Q: The target is the macro domain-containing protein in the gbd 3' region.

Target sequence: MSGEHLQVVHGDITRMEVDAIVNAANSGLLGGGGVDGAIHGAGGSAIKEACRAIRDTQGGCPTGEAVITTGGHLPAPYVIHAVGPVWQGGDQGEDELLANAYRNSIRLAAQHHLRRLAFPNISTGIYAFPRERAADIAIAAVREALAAAPEIEQVTFVCFDDENYRLYRERLS

Starting binder sequence: VYYDYDNYFYLDNLEELEEFLIIFEDVLRRFKDLEDFVYYMRKNGIYFTEEQYEYLQERFEEL

Structure prediction before any mutation:
Amino acid sequence: MSGEHLQVVHGDITRMEVDAIVNAANSGLLGGGGVDGAIHGAGGSAIKEACRAIRDTQGGCPTGEAVITTGGHLPAPYVIHAVGPVWQGGDQGEDELLANAYRNSIRLAAQHHLRRLAFPNISTGIYAFPRERAADIAIAAVREALAAAPEIEQVTFVCFDDENYRLYRERLS
Amino acid sequence: VYYDYDNYFYLDNLEELEEFLIIFEDVLRRFKDLEDFVYYMRKNGIYFTEEQYEYLQERFEEL
Repeated sequence: MSGEHLQVVHGDITRMEVDAIVNAANSGLLGGGGVDGAIHGAGGSAIKEACRAIRDTQGGCPTGEAVITTGGHLPAPYVIHAVGPVWQGGDQGEDELLANAYRNSIRLAAQHHLRRLAFPNISTGIYAFPRERAADIAIAAVREALAAAPEIEQVTFVCFDDENYRLYRERLS
Repeated sequence: VYYDYDNYFYLDNLEELEEFLIIFEDVLRRFKDLEDFVYYMRKNGIYFTEEQYEYLQERFEEL
């Protein structure tokens, strides 16, 4: 597949006009700072209420996994809350857990018959996953997952910071 | 939890703080000094009240 299935933008994920945006969520689905805070702020309380319901029924979302909620007031009708790992030096399975967060997000999108998705740079904020390593894993995991989910027409990596944007541009060019 | 008008994240009470500490245990363990942890969280948009900070001082010594 050409690079037309994968795009990178430097921007604000909460404004993306796609079927779902992915949130860099914590395992408690509690909300937080960074992109998580931006998504909850822009989408409104419906997202928090949906997250609370998931906490009540299953206790949250394990690291490496993802759940889906309403997008509330976002342009995207859905949010996929994906939980990446906290970086602990690289010998606690962090690479596979990060890859799984991307894989499981794609799987959920396909299950919901979604066609266009936007991803943040999962785990590279407060969780401190090294940016270059995370970009390599994210791109590889998404490419692999899209091969098994041909109904998904486009994935956009939405980079807030300059360094992630540079790294993704280099890798997707 | 709630967000203020500058979009900073706050915990409502000590019970939520306990849940937060469990969720963020691996982040917390990266720091030897509570002040460094609190500063890091604030830089990432997560704020603690004075009461919560006092509680963190006790919990940090146990972790």

A: All structures here are models, and the effects on binding are estimates drawn from them, with no experimental test.

Q: The first trial changes the binder's second helix with N44F. How does it fare?

A: It comes out ahead in the prediction. N44 lies against the target's I126, whereas F44 covers both G125 and I126 and forms a backbone-to-backbone hydrogen bond with the target's G34. The binder's Y40 also gains a hydrogen bond to the G125 backbone. Glycine leaves the main chain exposed, so a flat ring probably fits well there, beside the greasy isoleucine. N44F is carried forward.

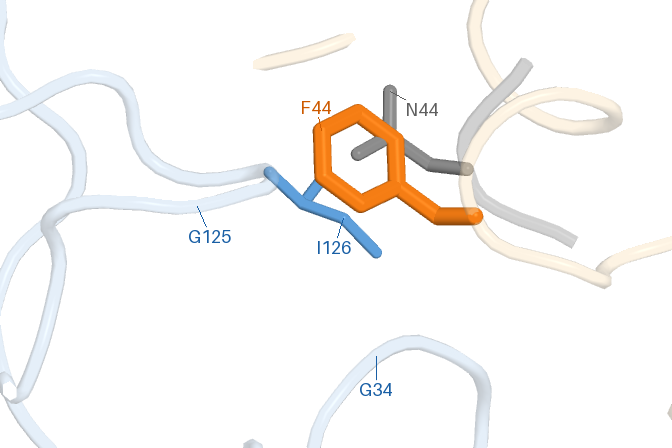
N44F beside target G34, G125 and I126, with the old side chain gray, the new one orange and target residues blue. Here and below, any dashes link polar atoms that lie close in one sampled model; some don't hold up in repeat predictions, and the text doesn't count them.

Q: What about F9W, E16A and M41E together?

A: The variant falls far behind, with no reliable placement on the target. The binder's F9, in the second strand, had rested on target L30, G31 and G32, while E16 and M41 only grazed R52 and I126. Tryptophan may be too large, or glutamate unwelcome near isoleucine, but the changes cannot be judged separately.

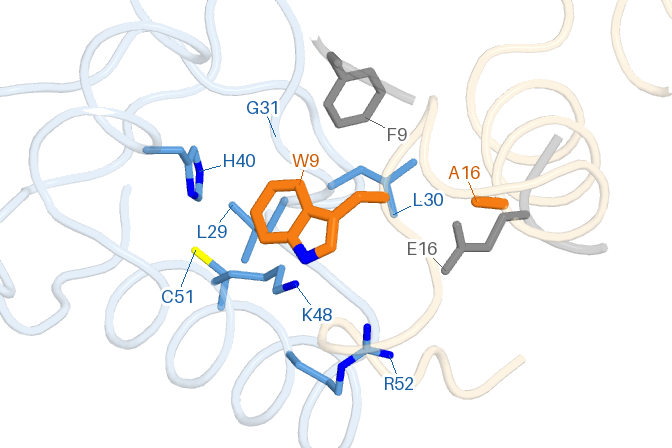
F9W and E16A overlaid on the earlier pose, near target L30, G31, K48 and R52.

Q: And E19H, F20R and R30L, all in the first helix?

A: These leave the design far behind, and the model cannot settle on a complex. Binder E19 had formed a salt bridge with target R55, F20 had brushed target L30, and R30 had hydrogen-bonded to the target's I126 backbone. Histidine lacks the negative charge and leucine's side chain cannot donate a hydrogen bond, so either loss could contribute.

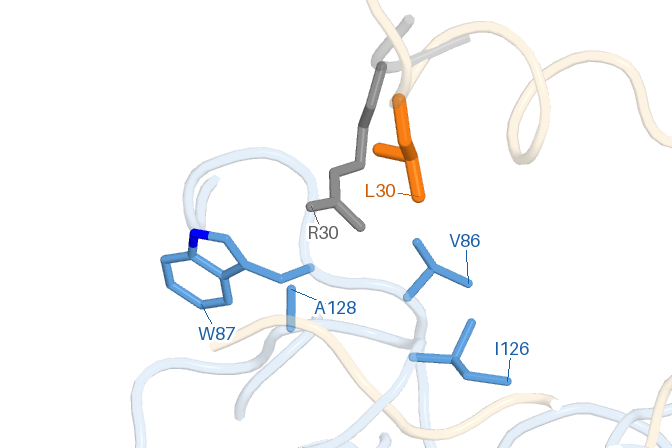
R30L overlaid on the earlier pose, near target V86, W87, I126 and A128.

Q: What does N13D do in a binder loop?

A: It comes out behind. Neither residue makes lasting contact with the target, though the salt bridge from binder E19 to target R55 disappears. The added charge may act indirectly, but the contacts do not show how.

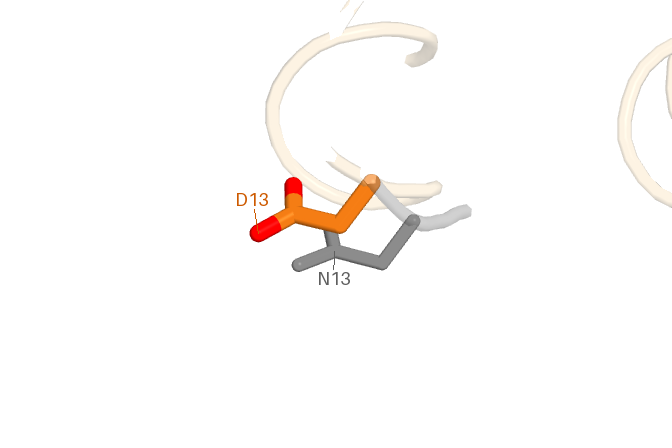
N13D, with no target residue close enough to draw.

Q: How does V1M fare at the start of the chain?

A: The prediction puts it far behind. V1 sits against target K48 and hydrogen-bonds to it through the backbone, while M1 finds no stable contact here. Binder Y3 leaves target G32, G37 and H40 for G34 and F160, and binder D12 pairs with K48. The first strand seems to have lost its seat.

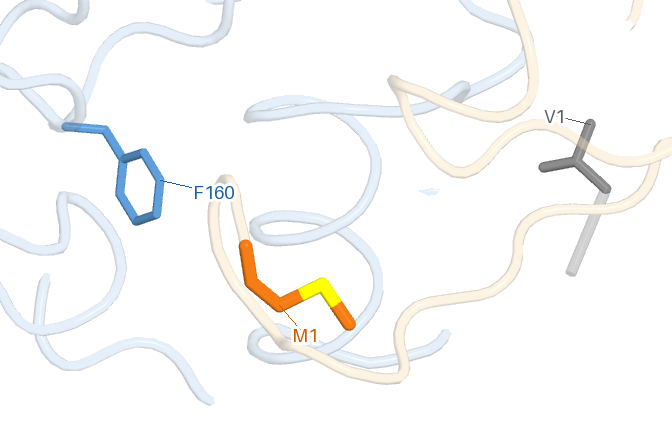
V1M near target F160, with the old binder overlaid on the new pose.

Q: What happens with F9Y, F24E and R42N?

A: The design lands far behind, in a shifted pose. Binder Y9 only skims target H40 and K48, giving up the L30, G31 and G32 patch. In the first helix, F24 had lain against target N26, I126 and Y127; E24 hydrogen-bonds to N26 and Y127 and still leans on Y127. Position 42 stays clear of the target. Binder V1 and Y3 lose their hydrogen bonds, so the new polar contacts apparently do not make up for displaced strands.

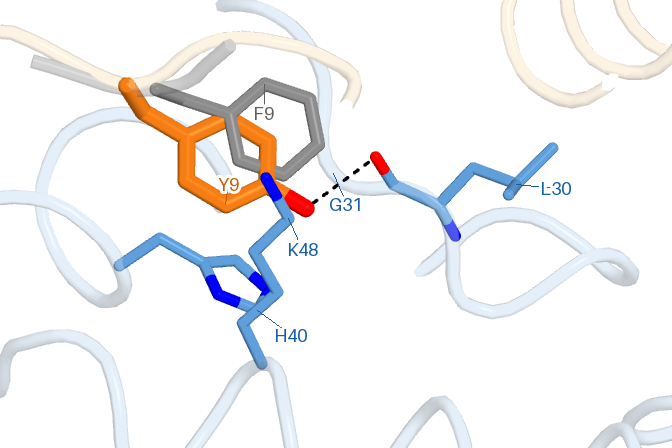
F9Y near target L30, G31, H40 and K48, with the old binder overlaid on the new pose.

Q: Next come F24M, V27F and Y40F. What is the result?

A: They come out far behind, without a trustworthy pose. Binder F24 and V27 had shared target I126 and Y127, and Y40 had hydrogen-bonded to the backbone of G125 and I126. Removing the tyrosine hydroxyl or crowding position 27 with a ring could each be costly, though neither is tested alone.

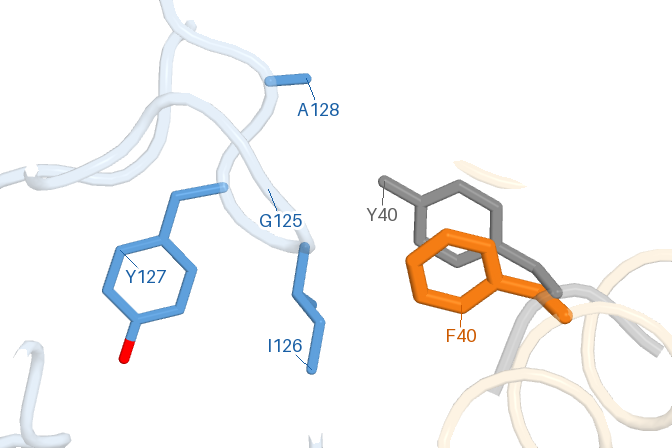
Y40F overlaid on the earlier pose, near target G125, I126, Y127 and A128.

Q: What about the loop change L11F?

A: It trails by a wide margin. Neither side chain holds on to the target, yet the binder moves: V1 loses its hydrogen bond to target K48, Y3 leaves target G32 and G37, and Y5 settles on target A38 and F160. The larger ring may disturb how the binder's strands sit.

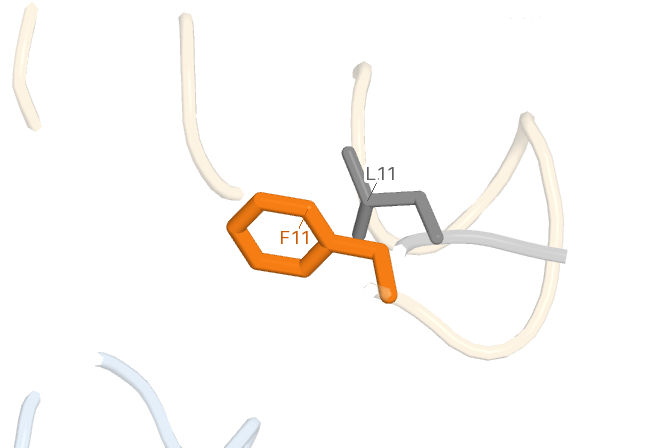
L11F, with no target residue within drawing range.

Q: How do F9S, F44Y and I46Y do?

A: This combination is far behind, and its placement is uncertain. Serine removes the ring that covered target L30, G31 and G32. Binder F44 had fitted against target G125 and I126, and the loop residue I46 against G32 and G33. Two tyrosines might overfill that space, but any of the three changes could be responsible.

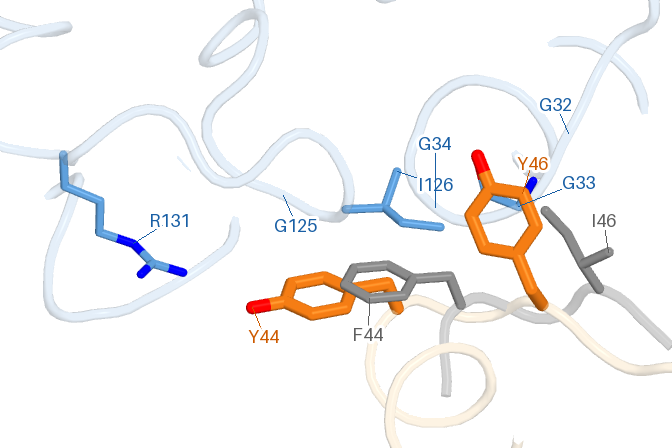
F44Y and I46Y near target G32, G33, G34, G125 and I126.

Q: And F9P with E16A and F44Q?

A: The result is far behind, with no dependable complex. The binder loses both the ring on target L30 and the ring on target I126, along with E16, which made only slight contact with R52. Proline also lacks the backbone NH used in strand pairing, so the fold itself may suffer.

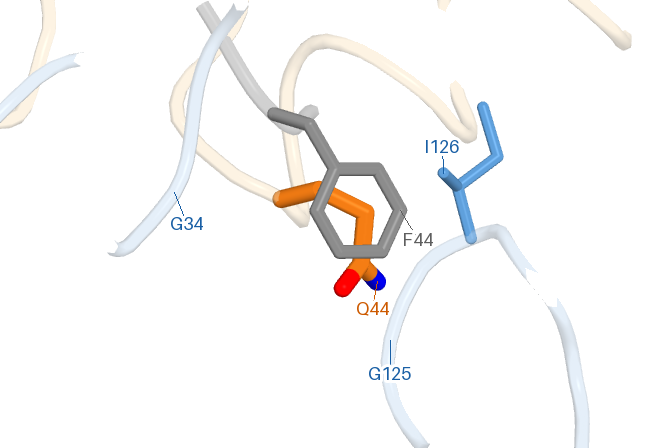
F44Q near target G34, G125 and I126.

Q: What does I46L do?

A: It drops the design far behind. Binder I46 nestles against target G32 and G33, but L46 keeps no regular contact. Hydrogen bonds from binder N7 to target G37 and from Y40 to target G125 also go. The two residues are equal in size, which suggests that isoleucine's branch near the backbone gives the shape this glycine loop needs.

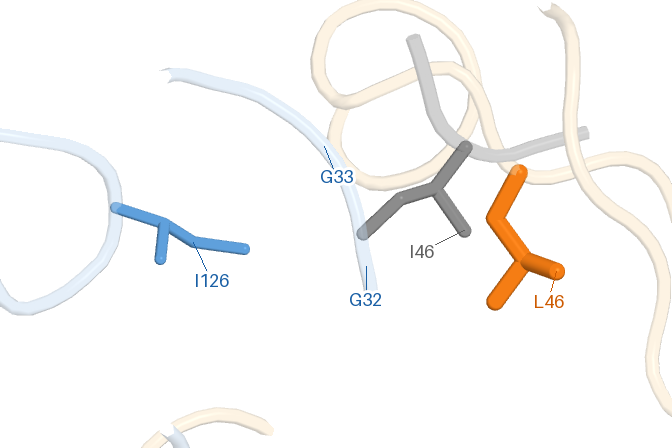
I46L near target G32, G33 and I126.

Q: How about D26N in the binder's first helix?

A: It comes out about level. Both residues lie against target V86 and Q88. The asparagine adds a hydrogen bond to Q88, and binder M41 gains contact with target I126, without a clear predicted benefit. The negative charge seems dispensable here, and the best design so far keeps D26.

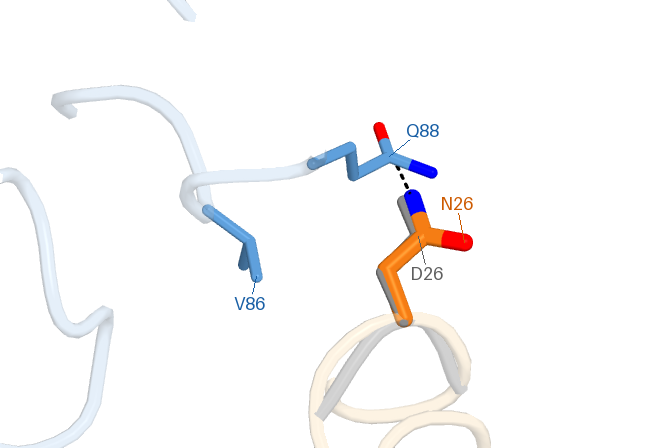
D26N beside target V86 and Q88.

Q: What is the effect of I23H in the same helix?

A: The prediction places it behind. Binder I23 rests on target N26, G28 and L30. H23 hydrogen-bonds to target S27 and the G28 backbone but gives up N26 and L30. Nonpolar contact with the leucine is probably worth more than these bonds, which must compete with water.

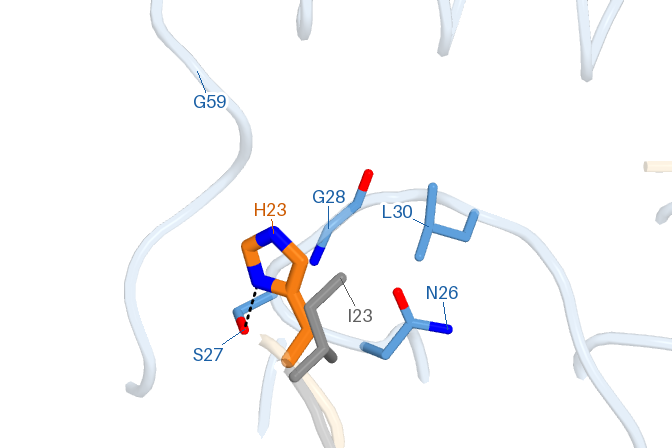
I23H near target N26, S27, G28 and L30.

Q: What about E19Y, I23W and R30M?

A: Together they fall far behind, and no convincing pose emerges. Binder Y19 cannot form the salt bridge to target R55, and M30 cannot replace arginine's hydrogen bond to the target's I126 backbone. Tryptophan may also be too bulky for the spot isoleucine filled by target N26, G28 and L30. Their separate effects are unknown.

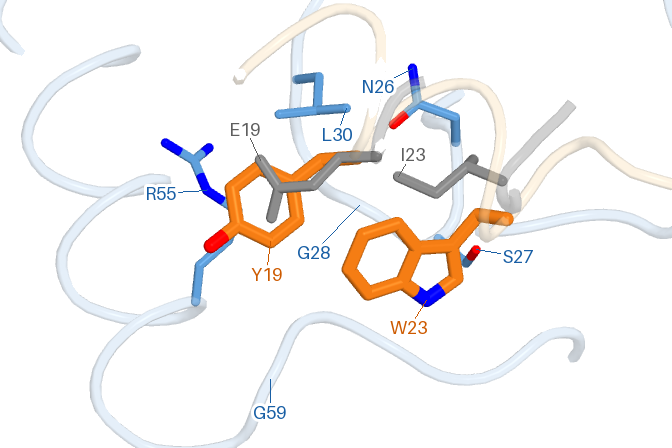
I23W and E19Y near target N26, G28, L30 and R55.

Q: How does F44S fare?

A: It ends up far behind. Binder S44 keeps the backbone hydrogen bond with target G34 but no longer covers G125 and I126, and binder Y40 loses its hydrogen bonds to both. This points to the ring as the valuable part of F44, perhaps also because it steadies Y40.

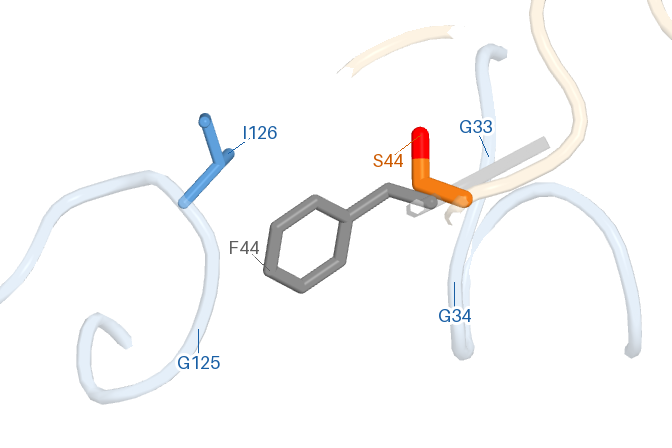
F44S near target G33, G34, G125 and I126.

Q: What happens with V1M, Y5E and F24Q?

A: This set comes out ahead. Binder M1 keeps valine's contact and backbone hydrogen bond with target K48, and also reaches L30 and H40. Q24 gives up phenylalanine's contacts with target N26 and I126, but stays against Y127 and hydrogen-bonds to it. Position 5, in a loop, has no persistent contact before or after. V1M alone was far behind, so methionine's fit appears to depend on its companions, and no single change can take the credit. All three are carried forward.

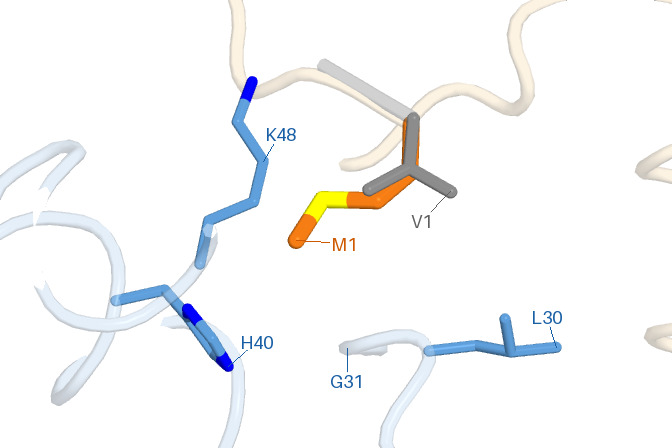
V1M near target L30, G31, H40 and K48.

Q: What does F20N do in the first helix?

A: It is far behind the best design so far, with no credible placement. Binder F20 now lies against target L30. A small polar amide would cover that leucine poorly, and asparagine is also unfavorable in helices, so both the interface and the fold may be affected.

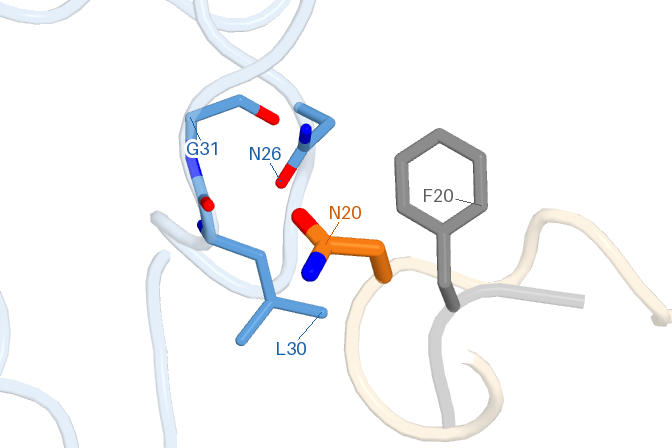
F20N overlaid on the earlier pose, near target N26, L30 and G31.

Q: And Y3V, F9Y and I23V?

A: The variant comes out far behind and sits differently on the target. Binder V3 loses tyrosine's hydrogen bond to the target's G32 backbone and its contacts with G37 and H40. Y9 merely brushes target K48, and V23 keeps only G28. With M1 also displaced, several binder residues leave target L30 at once. New salt bridges from binder D12 to target K48 and R52 apparently cannot compensate.

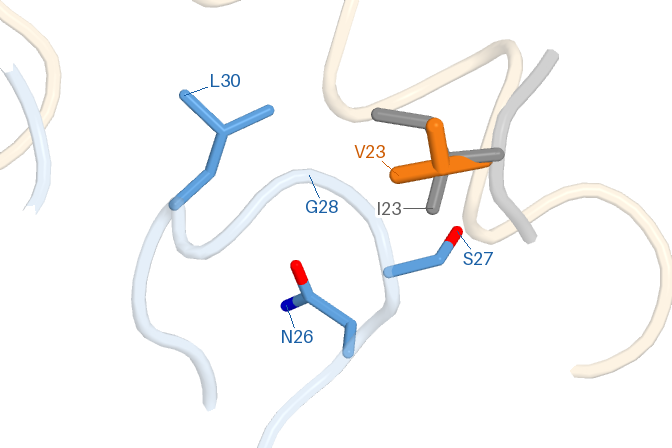
I23V near target N26, S27, G28 and L30.

Q: How does L11F do on the best design so far?

A: Again it is far behind. Position 11 still has no stable contact with the target, but binder F9 loses its hold on target L30. Both L11F trials disturb the strands' contacts, suggesting that the leucine supports them indirectly.

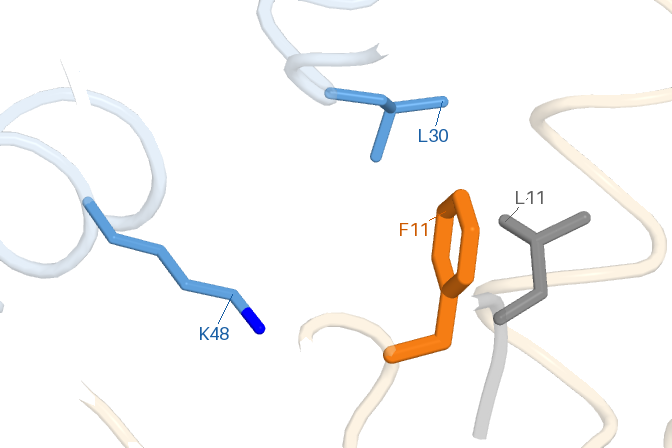
L11F near target L30 and K48.

Q: Which design is best overall?

A: It is the one with V1M, Y5E, F24Q and N44F. It comes out far ahead of the start in the prediction, and its interface is modeled with confidence.

Final binder sequence: MYYDEDNYFYLDNLEELEEFLIIQEDVLRRFKDLEDFVYYMRKFGIYFTEEQYEYLQERFEEL

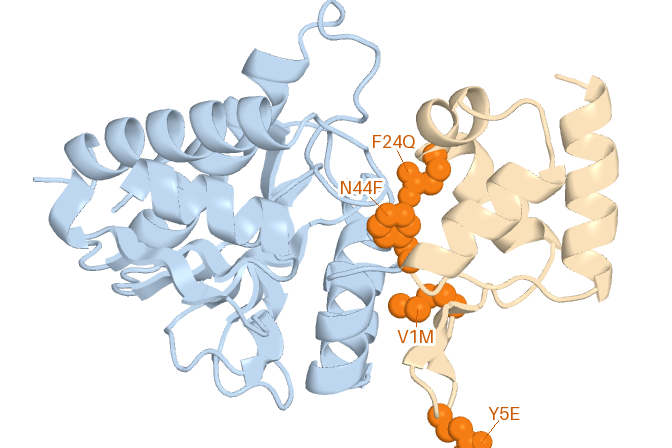
The final complex, with the target pale blue, the binder pale orange and side chains that differ from the start as orange spheres.

Q: What does this target want from a binder?

A: The predictions favor nonpolar cover over two areas. Around target L30 and the glycines that follow it, the binder supplies F9, F20, I23 and I46, joined by M1. Around target G125, I126 and Y127, it supplies an aromatic ring at 44, supported by V27, Y40 and M41.

Polar groups hold the edges. Binder Y3 and N7 hydrogen-bond to the target backbone at G32 and G37, R30 and Y40 do so at I126, and E19 pairs with target R55. Several of these were changed only in combination and N7 never, so their individual worth is uncertain. M1 and Q24 are favored as a set with E5, while binder position 26 accepts aspartate or asparagine.

The predictions argue against small polar residues at binder positions 20 and 44, histidine at 23 and leucine at 46. Every variant that replaces F9 falls far behind, though always with other changes. Even away from direct contact, they favor keeping L11 over phenylalanine and N13 over aspartate, and extra hydrogen bonds or salt bridges do not appear to repay the loss of a close nonpolar fit.